# Substitutions in a nanobody modelled against bacterial arsenate reductase

The starting design is a nanobody (VHH) that sits against bacterial arsenate reductase using all three CDR loops and part of its framework. Structures are computed, and every statement about binding rests on a prediction for the interface, not a measurement.

Target sequence: MKLYGIPNCNTVKKARTWLTKNHIDIPFHDFKKQGVSEELLKAWLKQVNWEKLVNRQGTTWRQLPDEAKAAVCDESSAIRLMLEKSSVIKRPVLEMDGKIILGFDEAIYQTLFRTK

Starting design: EVQLVESGGGVVQPGGSLRLSCAASGFTLSDYQMYWYRQAAGIERELIAAILISGLEVYVDSVKGRFTISRDNSENTMYLQMNSLRAEDTGLYYCARDDTGLNDSDVSTEDDRSWGQGTLVTVSS

Structure prediction before any mutation:
Amino acid sequence: MKLYGIPNCNTVKKARTWLTKNHIDIPFHDFKKQGVSEELLKAWLKQVNWEKLVNRQGTTWRQLPDEAKAAVCDESSAIRLMLEKSSVIKRPVLEMDGKIILGFDEAIYQTLFRTK
Amino acid sequence: EVQLVESGGGVVQPGGSLRLSCAASGFTLSDYQMYWYRQAAGIERELIAAILISGLEVYVDSVKGRFTISRDNSENTMYLQMNSLRAEDTGLYYCARDDTGLNDSDVSTEDDRSWGQGTLVTVSS
């Protein structure tokens, strides 16, 4: 299992705090320090389409020029954007048993890790 | 406007089946993580099932093997098929949408949910 994200984001901090409180020790991958590879994104995009992985509701997306937003129209163009601006990637990402779980939801984490 | 409308509740005998529906409007259901919650009298709402953006289904142990979550994207509707119903399954069933997909990429927001009004399931002999 591995958790991916940007460590100073509130949702990522909530997920990591919850894991620590529940004595779950899993590796953390910092997008900003350790980067994001095309191979990683391709593996994730086998499970979710690019429209679900790119956070089009966030500030980084909203601040893109309209031309740049329009240019993101398929998996290939979305990968290029996420490699260039990892802040558009929805986070955190929990990788568990070859599956990815996007975002932090305490009830989902409780169910996945069987904590109550 | 975001709207979730549950239906399909009713009175059923132990061992029976019901199918709940959650009709969504104002958003595309497949873009969001979606949930079923249950509230028994005098108890807080509890998660019972979820369908993640990836299509991964998550169930709590008390319903695993008896309940099946699904969605029909062409109808923008989520379902909960409930089989082998027990008296302890009695309660108000809610569907909910995860609103954390609205997070700012540079500033995280608190987890929010949009809720339906609920549909009552009564399991009694």
């Amino acid at each position: 299992m591995k958790l991916y994200g940007i460590p100073n984001c509130n949702t990522v901090k909530k997920a990591r705090t919850w894991l620590t409180k529940n004595h779950i020790d899993i590796p953390f991958h910092d997008f900003k320090k350790q980067g994001v590879s095309e191979e990683l994104l391709k593996a994730w995009l086998k499970q979710v389409n690019w429209e679900k992985l790119v956070n089009r509701q966030g500030t980084t997306w909203r601040q893109l020029p309209d031309e740049a937003k329009a240019a993101v129209c398929d998996e290939s163009s979305a990968i290029r954007l996420m490699l260039e601006k990892s802040s558009v990637i929805k986070r955190p990402v929990l990788e568990m048993d070859g599956k990815i779980i996007l975002g932090f939801d305490e009830a989902i984490y409780q169910t996945l890790f069987r904590t109550k | 406007e975001v709207q979730l409308v549950e239906s399909g509740g009713g009175v059923v005998q132990p061992g029976g089946s019901l199918r709940l529906s959650c009709a969504a409007s104002g958003f595309t259901l497949s873009d969001y993580q979606m949930y079923w919650y249950r509230q028994a009298a005098g108890i807080e709402r509890e998660l019972i099932a979820a369908i993640l953006i990836s299509g991964l289904e998550v169930y709590v142990d008390s319903v695993k093997g008896r309940f099946t979550i699904s969605r029909d994207n062409s109808e923008n509707t989520m379902y909960l098929q409930m089989n082998s119903l027990r008296a302890e399954d009695t309660g108000l069933y809610y569907c909910a949408r995860d609103d954390t997909g609205l997070n700012d990429s540079d500033v995280s927001t608190e987890d929010d949910r949009s809720w339906g009004q609920g549909t009552l399931v009564t399991v009694s002999s």

Numbering is sequential along each chain. In CDR2, Leu52 and Leu56 cover target strand residue Ile101, and Ile53 lies against target Lys52. Binder Tyr35, Leu47 and Val58 rest on the target helix bearing Ala107, Ile108 and Thr111. Target Asp105 forms a hydrogen bond with binder Tyr35 and a salt bridge with binder Arg113, but also lies near the like-charged Asp98 and Asp111 of CDR3. Each mutant is compared with its parent, the best design so far.

Mutant 1. The substitution is isoleucine 53 to tryptophan, where CDR2 leans on target Lys52. Predicted affinity falls, and the parent is kept. No reliable pose emerges, although the indole may simply be too large for this site.

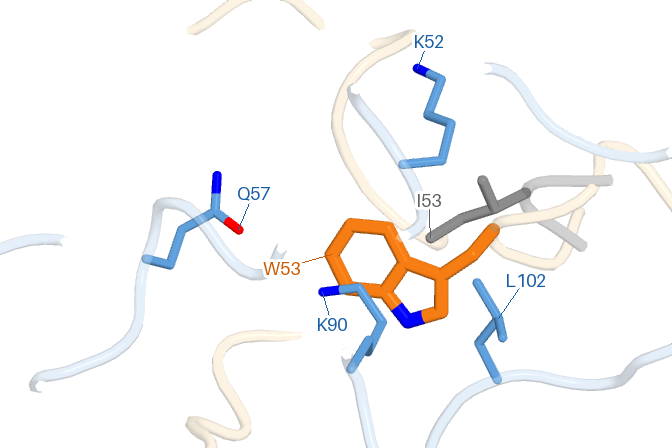
Isoleucine 53 (old side chain, gray) to tryptophan (new, orange), with target Lys52, Gln57, Lys90 and Leu102 in blue. Dashes in these pictures mark polar contacts in a single prediction; the description keeps to bonds found in a majority of the models.

Mutant 2. Alanine 50 to leucine enlarges a CDR2 residue that grazes target Ile108. Predicted affinity is far lower than that of the parent, which stays. The binder cannot be placed with confidence; there is probably little room here beyond a methyl group.

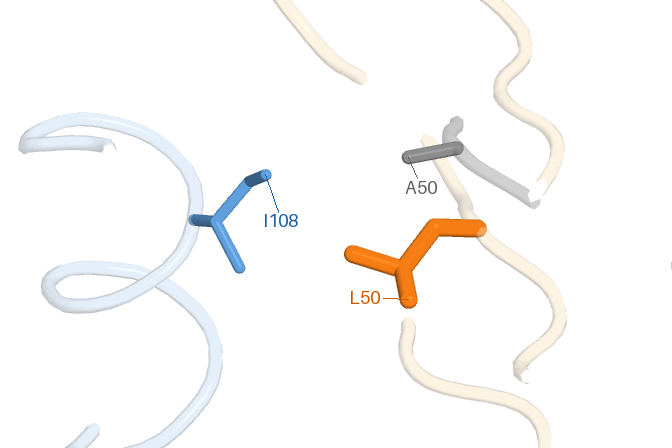
Alanine 50 to leucine, beside target Ile108.

Mutant 3. Leucine 56 to tyrosine is paired with threonine 109 to aspartate in CDR3. The leucine rests on target Ile101, and the threonine brushes target Thr11. With both, the complex is expected to be far less stable, so neither is kept. The pose is uncertain, and their effects cannot be separated.

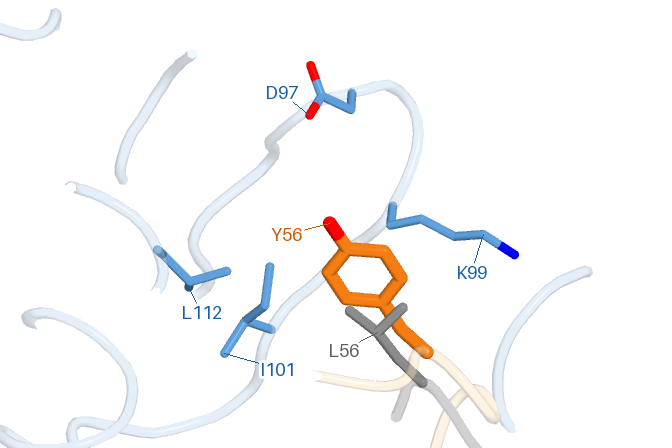
Leucine 56 to tyrosine, with target Asp97, Lys99, Ile101 and Leu112.

Mutant 4. Leucine 102 to glutamine alters a CDR3 residue that just reaches target Gln57. Predicted affinity holds steady, and the parent stands. The glutamine finds no lasting partner, suggesting that this side chain contributes little.

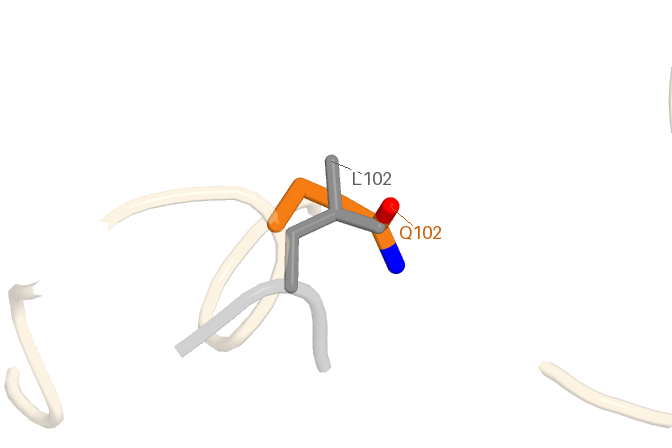
Leucine 102 to glutamine, with the old binder overlaid on the new pose and no target residue near enough to draw.

Mutant 5. Serine 54 to threonine in CDR2 accompanies aspartate 104 to glutamine in CDR3. The serine skims target Gln47, Val48 and Ile100, and the aspartate skims target Arg62. Computed affinity is far higher, and this mutant becomes the parent. Thr54 settles against target Val48, plausibly through its added methyl, while Gln104 has no steady contact and binder Tyr35 stops packing against target Asp105. This comparison alone cannot apportion the gain.

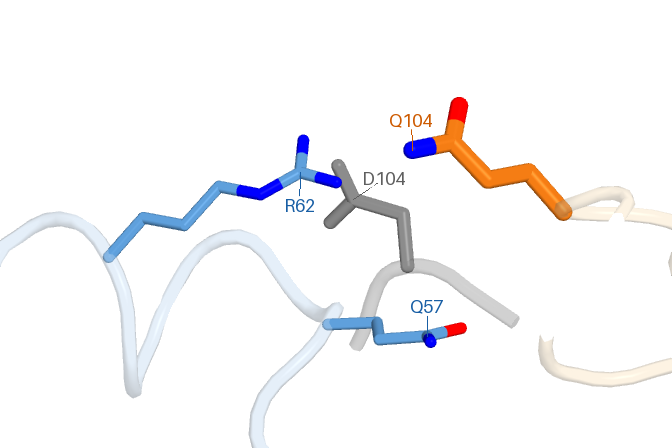
Aspartate 104 to glutamine near target Gln57 and Arg62, with the old binder overlaid on the new pose.

Mutant 6. Leucine 52 to histidine replaces a CDR2 contact with target Ile101 and Ile108. The modelled complex is less stable, and leucine stays. Histidine meets target Ile101 and Leu102 and hydrogen bonds to the latter's backbone, but leaves Ile108. Polar contacts also appear elsewhere, including a salt bridge from binder Asp31 to target Lys52, yet they apparently cannot replace a nonpolar fit between two isoleucines.

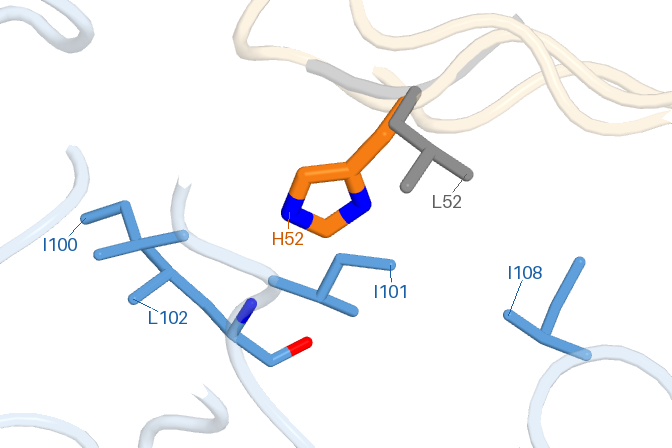
Leucine 52 to histidine, with target Ile100, Ile101, Leu102 and Ile108.

Mutant 7. Serine 108 to tyrosine changes a CDR3 residue that hydrogen bonds to target Asp105 and pairs backbone to backbone with target Phe104. Predicted affinity drops, and serine is retained. The tyrosine lies against target Thr11 and Lys14 instead, while binder Val107 loses its packing and binder Gln33 its bond to Asp105. The ring probably displaces the loop.

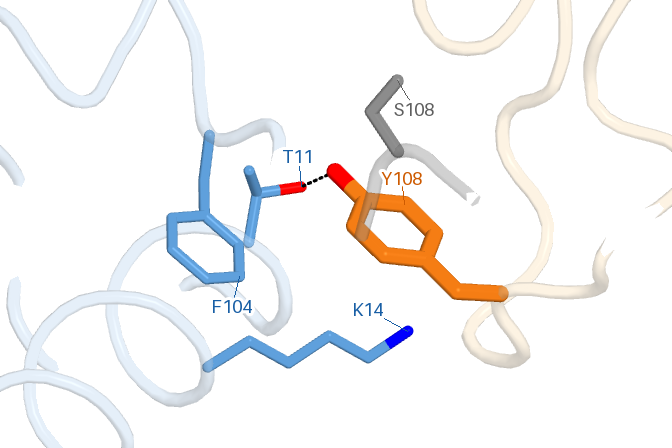
Serine 108 to tyrosine near target Thr11, Lys14 and Phe104, with the old binder overlaid on the new pose.

Mutant 8. Leucine 52 to histidine is combined with tyrosine 59 to glutamine, both in CDR2. The leucine contacts target Ile101 and Ile108; the tyrosine grazes target Thr111. Expected affinity is far lower, and the parent remains. His52 again trades target Ile108 for Leu102, binder Tyr35 also leaves Ile108, and binder Ser108 loses both hydrogen bonds. The loss exceeds that with histidine alone, implicating Gln59, although its own marginal contact is unchanged.

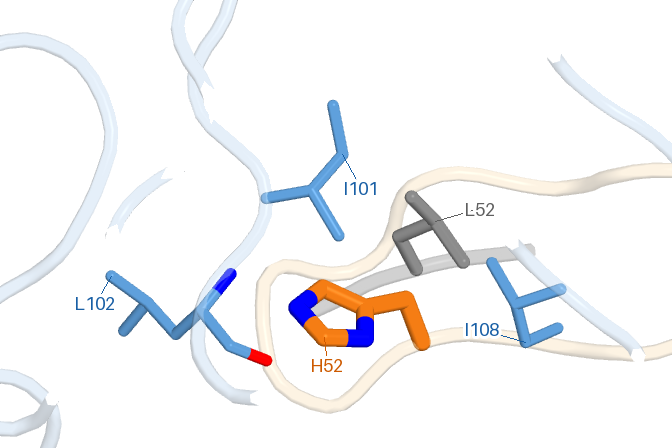
Leucine 52 to histidine, with target Ile101, Leu102 and Ile108.

Mutant 9. Tyrosine 59 to histidine varies the same light contact with target Thr111. The complex is predicted to be about as stable as before, and tyrosine stays. Histidine touches Thr111 just as lightly, so either flat ring may suffice.

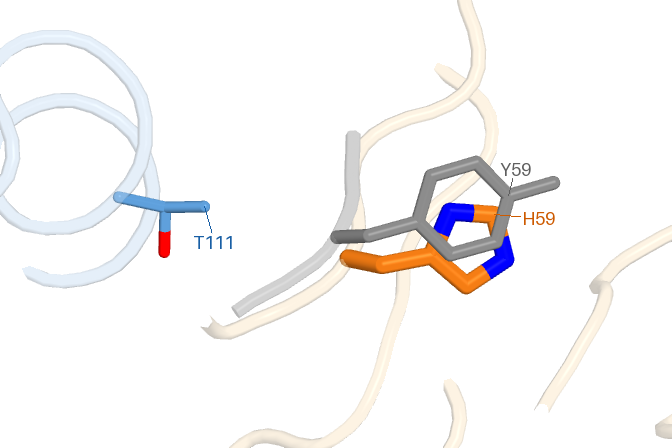
Tyrosine 59 to histidine, beside target Thr111.

Mutant 10. Glutamine 33 to methionine replaces a CDR1 amide that hydrogen bonds to target Asp105. Modelled affinity falls sharply, and the parent is kept. No dependable pose results, but methionine cannot donate that bond, which is a likely cause.

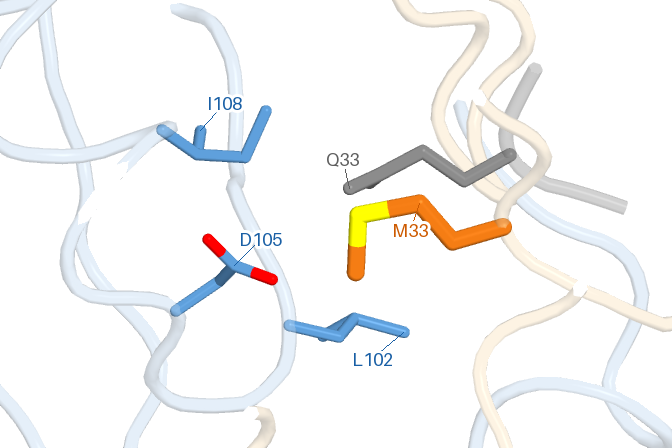
Glutamine 33 to methionine, with target Leu102, Asp105 and Ile108.

Mutant 11. Leucine 102 to asparagine changes a CDR3 residue with no persistent contact in this parent. Predicted affinity is similar, and leucine remains. Asparagine meets target Gln57, and the backbone of binder Gly101 bonds to target Lys90, but these contacts seem to add little.

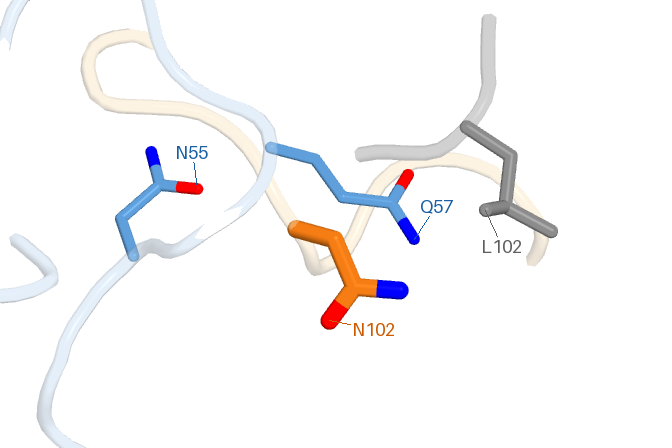
Leucine 102 to asparagine near target Asn55 and Gln57, with the old binder overlaid on the new pose.

Mutant 12. Isoleucine 53 to aspartate puts an acid where CDR2 rests on target Lys52. The computed complex is about equally stable, so isoleucine stays. Aspartate keeps that packing and adds a salt bridge to the lysine, while binder Thr54 reaches target Ile100. The cost of stripping water from the charges may cancel their attraction.

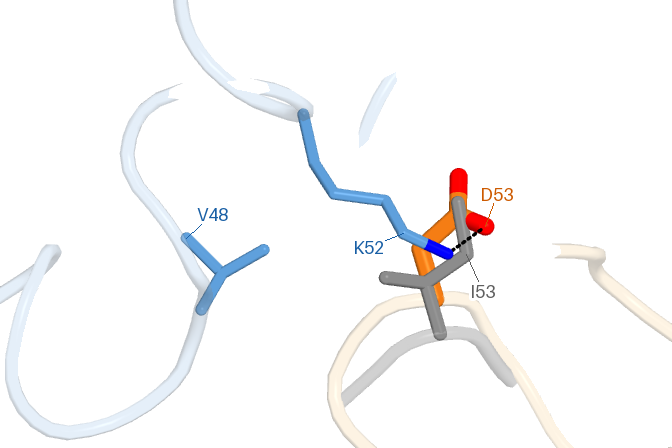
Isoleucine 53 to aspartate, with target Val48 and Lys52.

Mutant 13. Aspartate 31 to methionine alters a CDR1 residue at the fringe of target Lys52. Predicted affinity declines, and aspartate is retained. Methionine lies along the lysine, which now bonds to the backbone of binder Ile53 but also sits near binder Arg71. Removing the acid may leave these positive charges unbalanced.

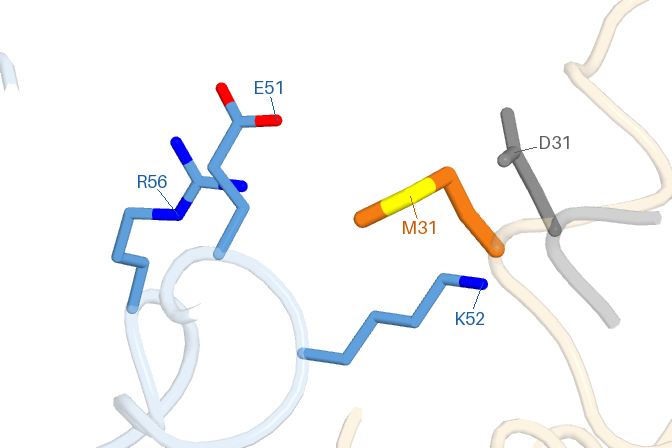
Aspartate 31 to methionine, with target Glu51, Lys52 and Arg56.

Mutant 14. Glutamine 104 to aspartate joins arginine 113 to tyrosine in CDR3. The glutamine has no steady partner, whereas the arginine forms a salt bridge with target Asp105. Expected affinity is close to the parent's, and neither is carried forward. Asp104 pairs with target Arg91 and makes a backbone hydrogen bond to target Thr11. Tyr113 hydrogen bonds to Asp105, but binder Gln33 and Ser108 cease to, so gains and losses may offset each other.

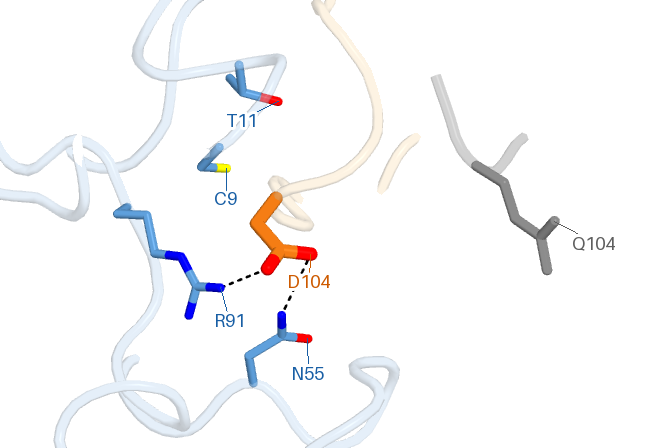
Glutamine 104 to aspartate near target Cys9, Thr11, Asn55 and Arg91, with the old binder overlaid on the new pose.

Mutant 15. Aspartate 106 to glycine removes the side chain of a CDR3 residue whose backbone bonds to target Thr11. The complex is predicted to be more stable, making this the parent. Glycine only brushes target Thr11 and Phe104, while binder Val107 gains packing against Thr11. A more flexible backbone may let the neighbouring valine seat better.

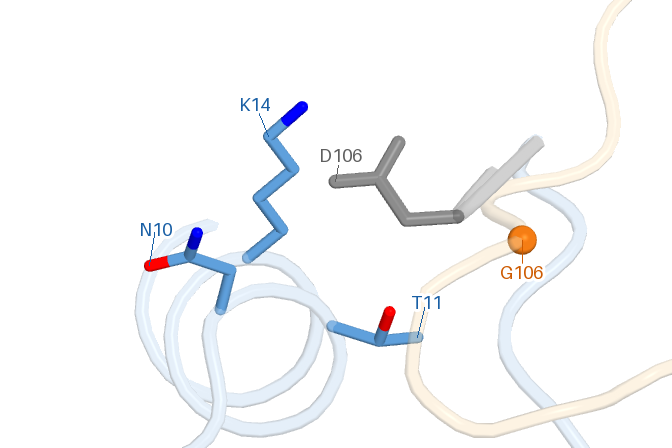
Aspartate 106 to glycine, with target Asn10, Thr11 and Lys14.

Mutant 16. Glutamine 33 to histidine places a ring at the CDR1 hydrogen bond to target Asp105. Computed affinity falls steeply, and glutamine stays. Histidine bonds to the backbone of target Leu102 instead, and binder Val107 leaves target Thr11. As with methionine, losing the link to Asp105 is the probable cause.

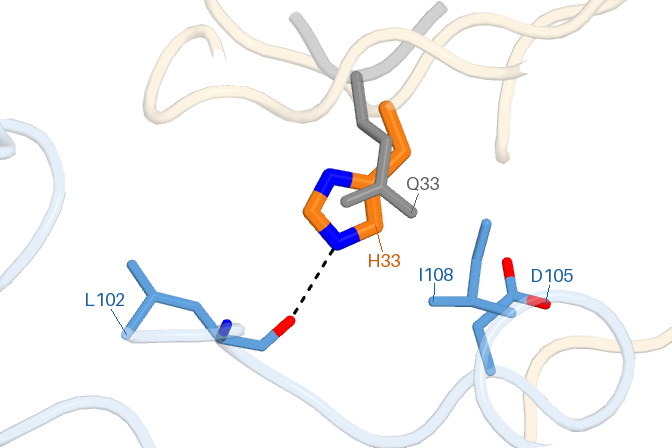
Glutamine 33 to histidine, with target Leu102, Asp105 and Ile108.

Mutant 17. Aspartate 111 to lysine reverses a CDR3 charge that has no regular target contact in the parent. Predicted affinity is higher, and this mutant becomes the parent. Lysine also lacks a partner, although binder Ile53 gains contact with target Val48. Direct contacts do not explain the result; reduced repulsion is possible, since Asp111 lies near target Asp105 in the starting design.

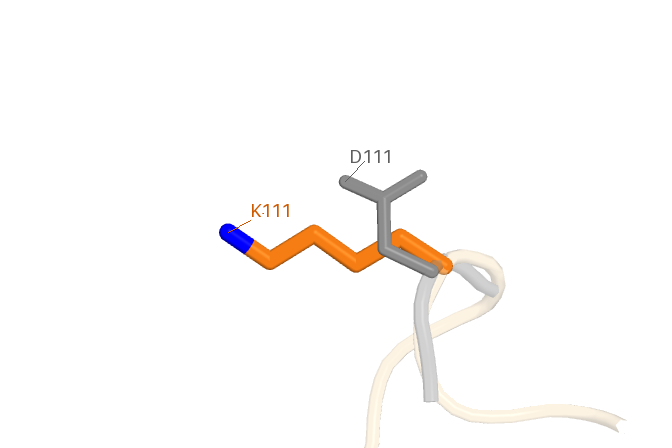
Aspartate 111 to lysine, with no target residue near enough to draw.

Mutant 18. Glutamine 104 to aspartate is made alone. In this parent the glutamine lies against target Cys9 and Arg91 and hydrogen bonds to target Asn55 and, through its backbone, Thr11. The modelled complex is about as stable as before, and glutamine is kept. Aspartate preserves these contacts and adds a salt bridge to Arg91. That the two are interchangeable here suggests that Thr54 supplies most of the gain in mutant 5.

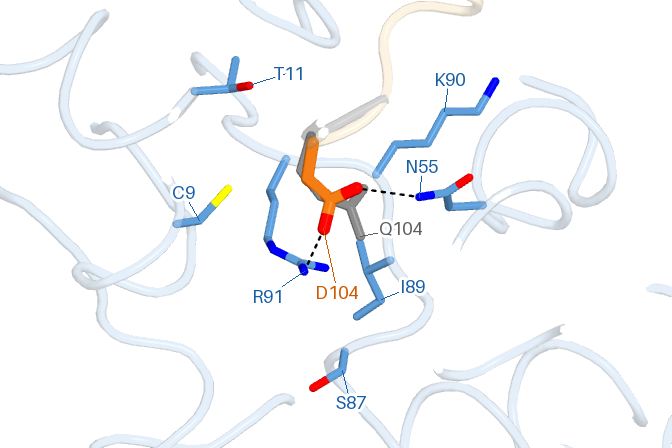
Glutamine 104 to aspartate, among target residues including Cys9, Thr11, Asn55 and Arg91.

The best design is mutant 17, which carries serine 54 to threonine, aspartate 104 to glutamine, aspartate 106 to glycine and aspartate 111 to lysine. Its interface is modelled with confidence, and its predicted binding is far stronger than that of the starting design.

Final design: EVQLVESGGGVVQPGGSLRLSCAASGFTLSDYQMYWYRQAAGIERELIAAILITGLEVYVDSVKGRFTISRDNSENTMYLQMNSLRAEDTGLYYCARDDTGLNQSGVSTEKDRSWGQGTLVTVSS

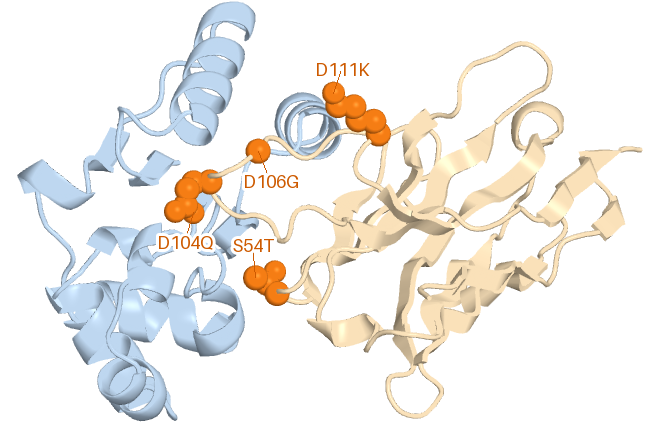
The final complex, with the target pale blue, the binder pale orange and side chains that differ from the start as orange spheres.

The predictions favor compact, largely nonpolar CDR2 side chains: leucines at binder positions 52 and 56 over target Ile101, threonine at 54 against target Val48, and a small residue at 50. They also favor hydrogen bond donors around target Asp105, particularly binder Gln33, supported by Tyr35 and Arg113, and an acid at binder position 31 facing target Lys52. In CDR3 they prefer glycine at 106 and serine at 108, which flank Val107 against target Lys14 and Phe104, and lysine over aspartate at 111.

Binder positions 102 and 104 tolerate the polar alternatives tried, and extra salt bridges from 53 or 104 bring no predicted gain. The models argue against added bulk at binder positions 50, 53 and 108, histidine at 52, and replacements for Gln33 that give up its bond to target Asp105.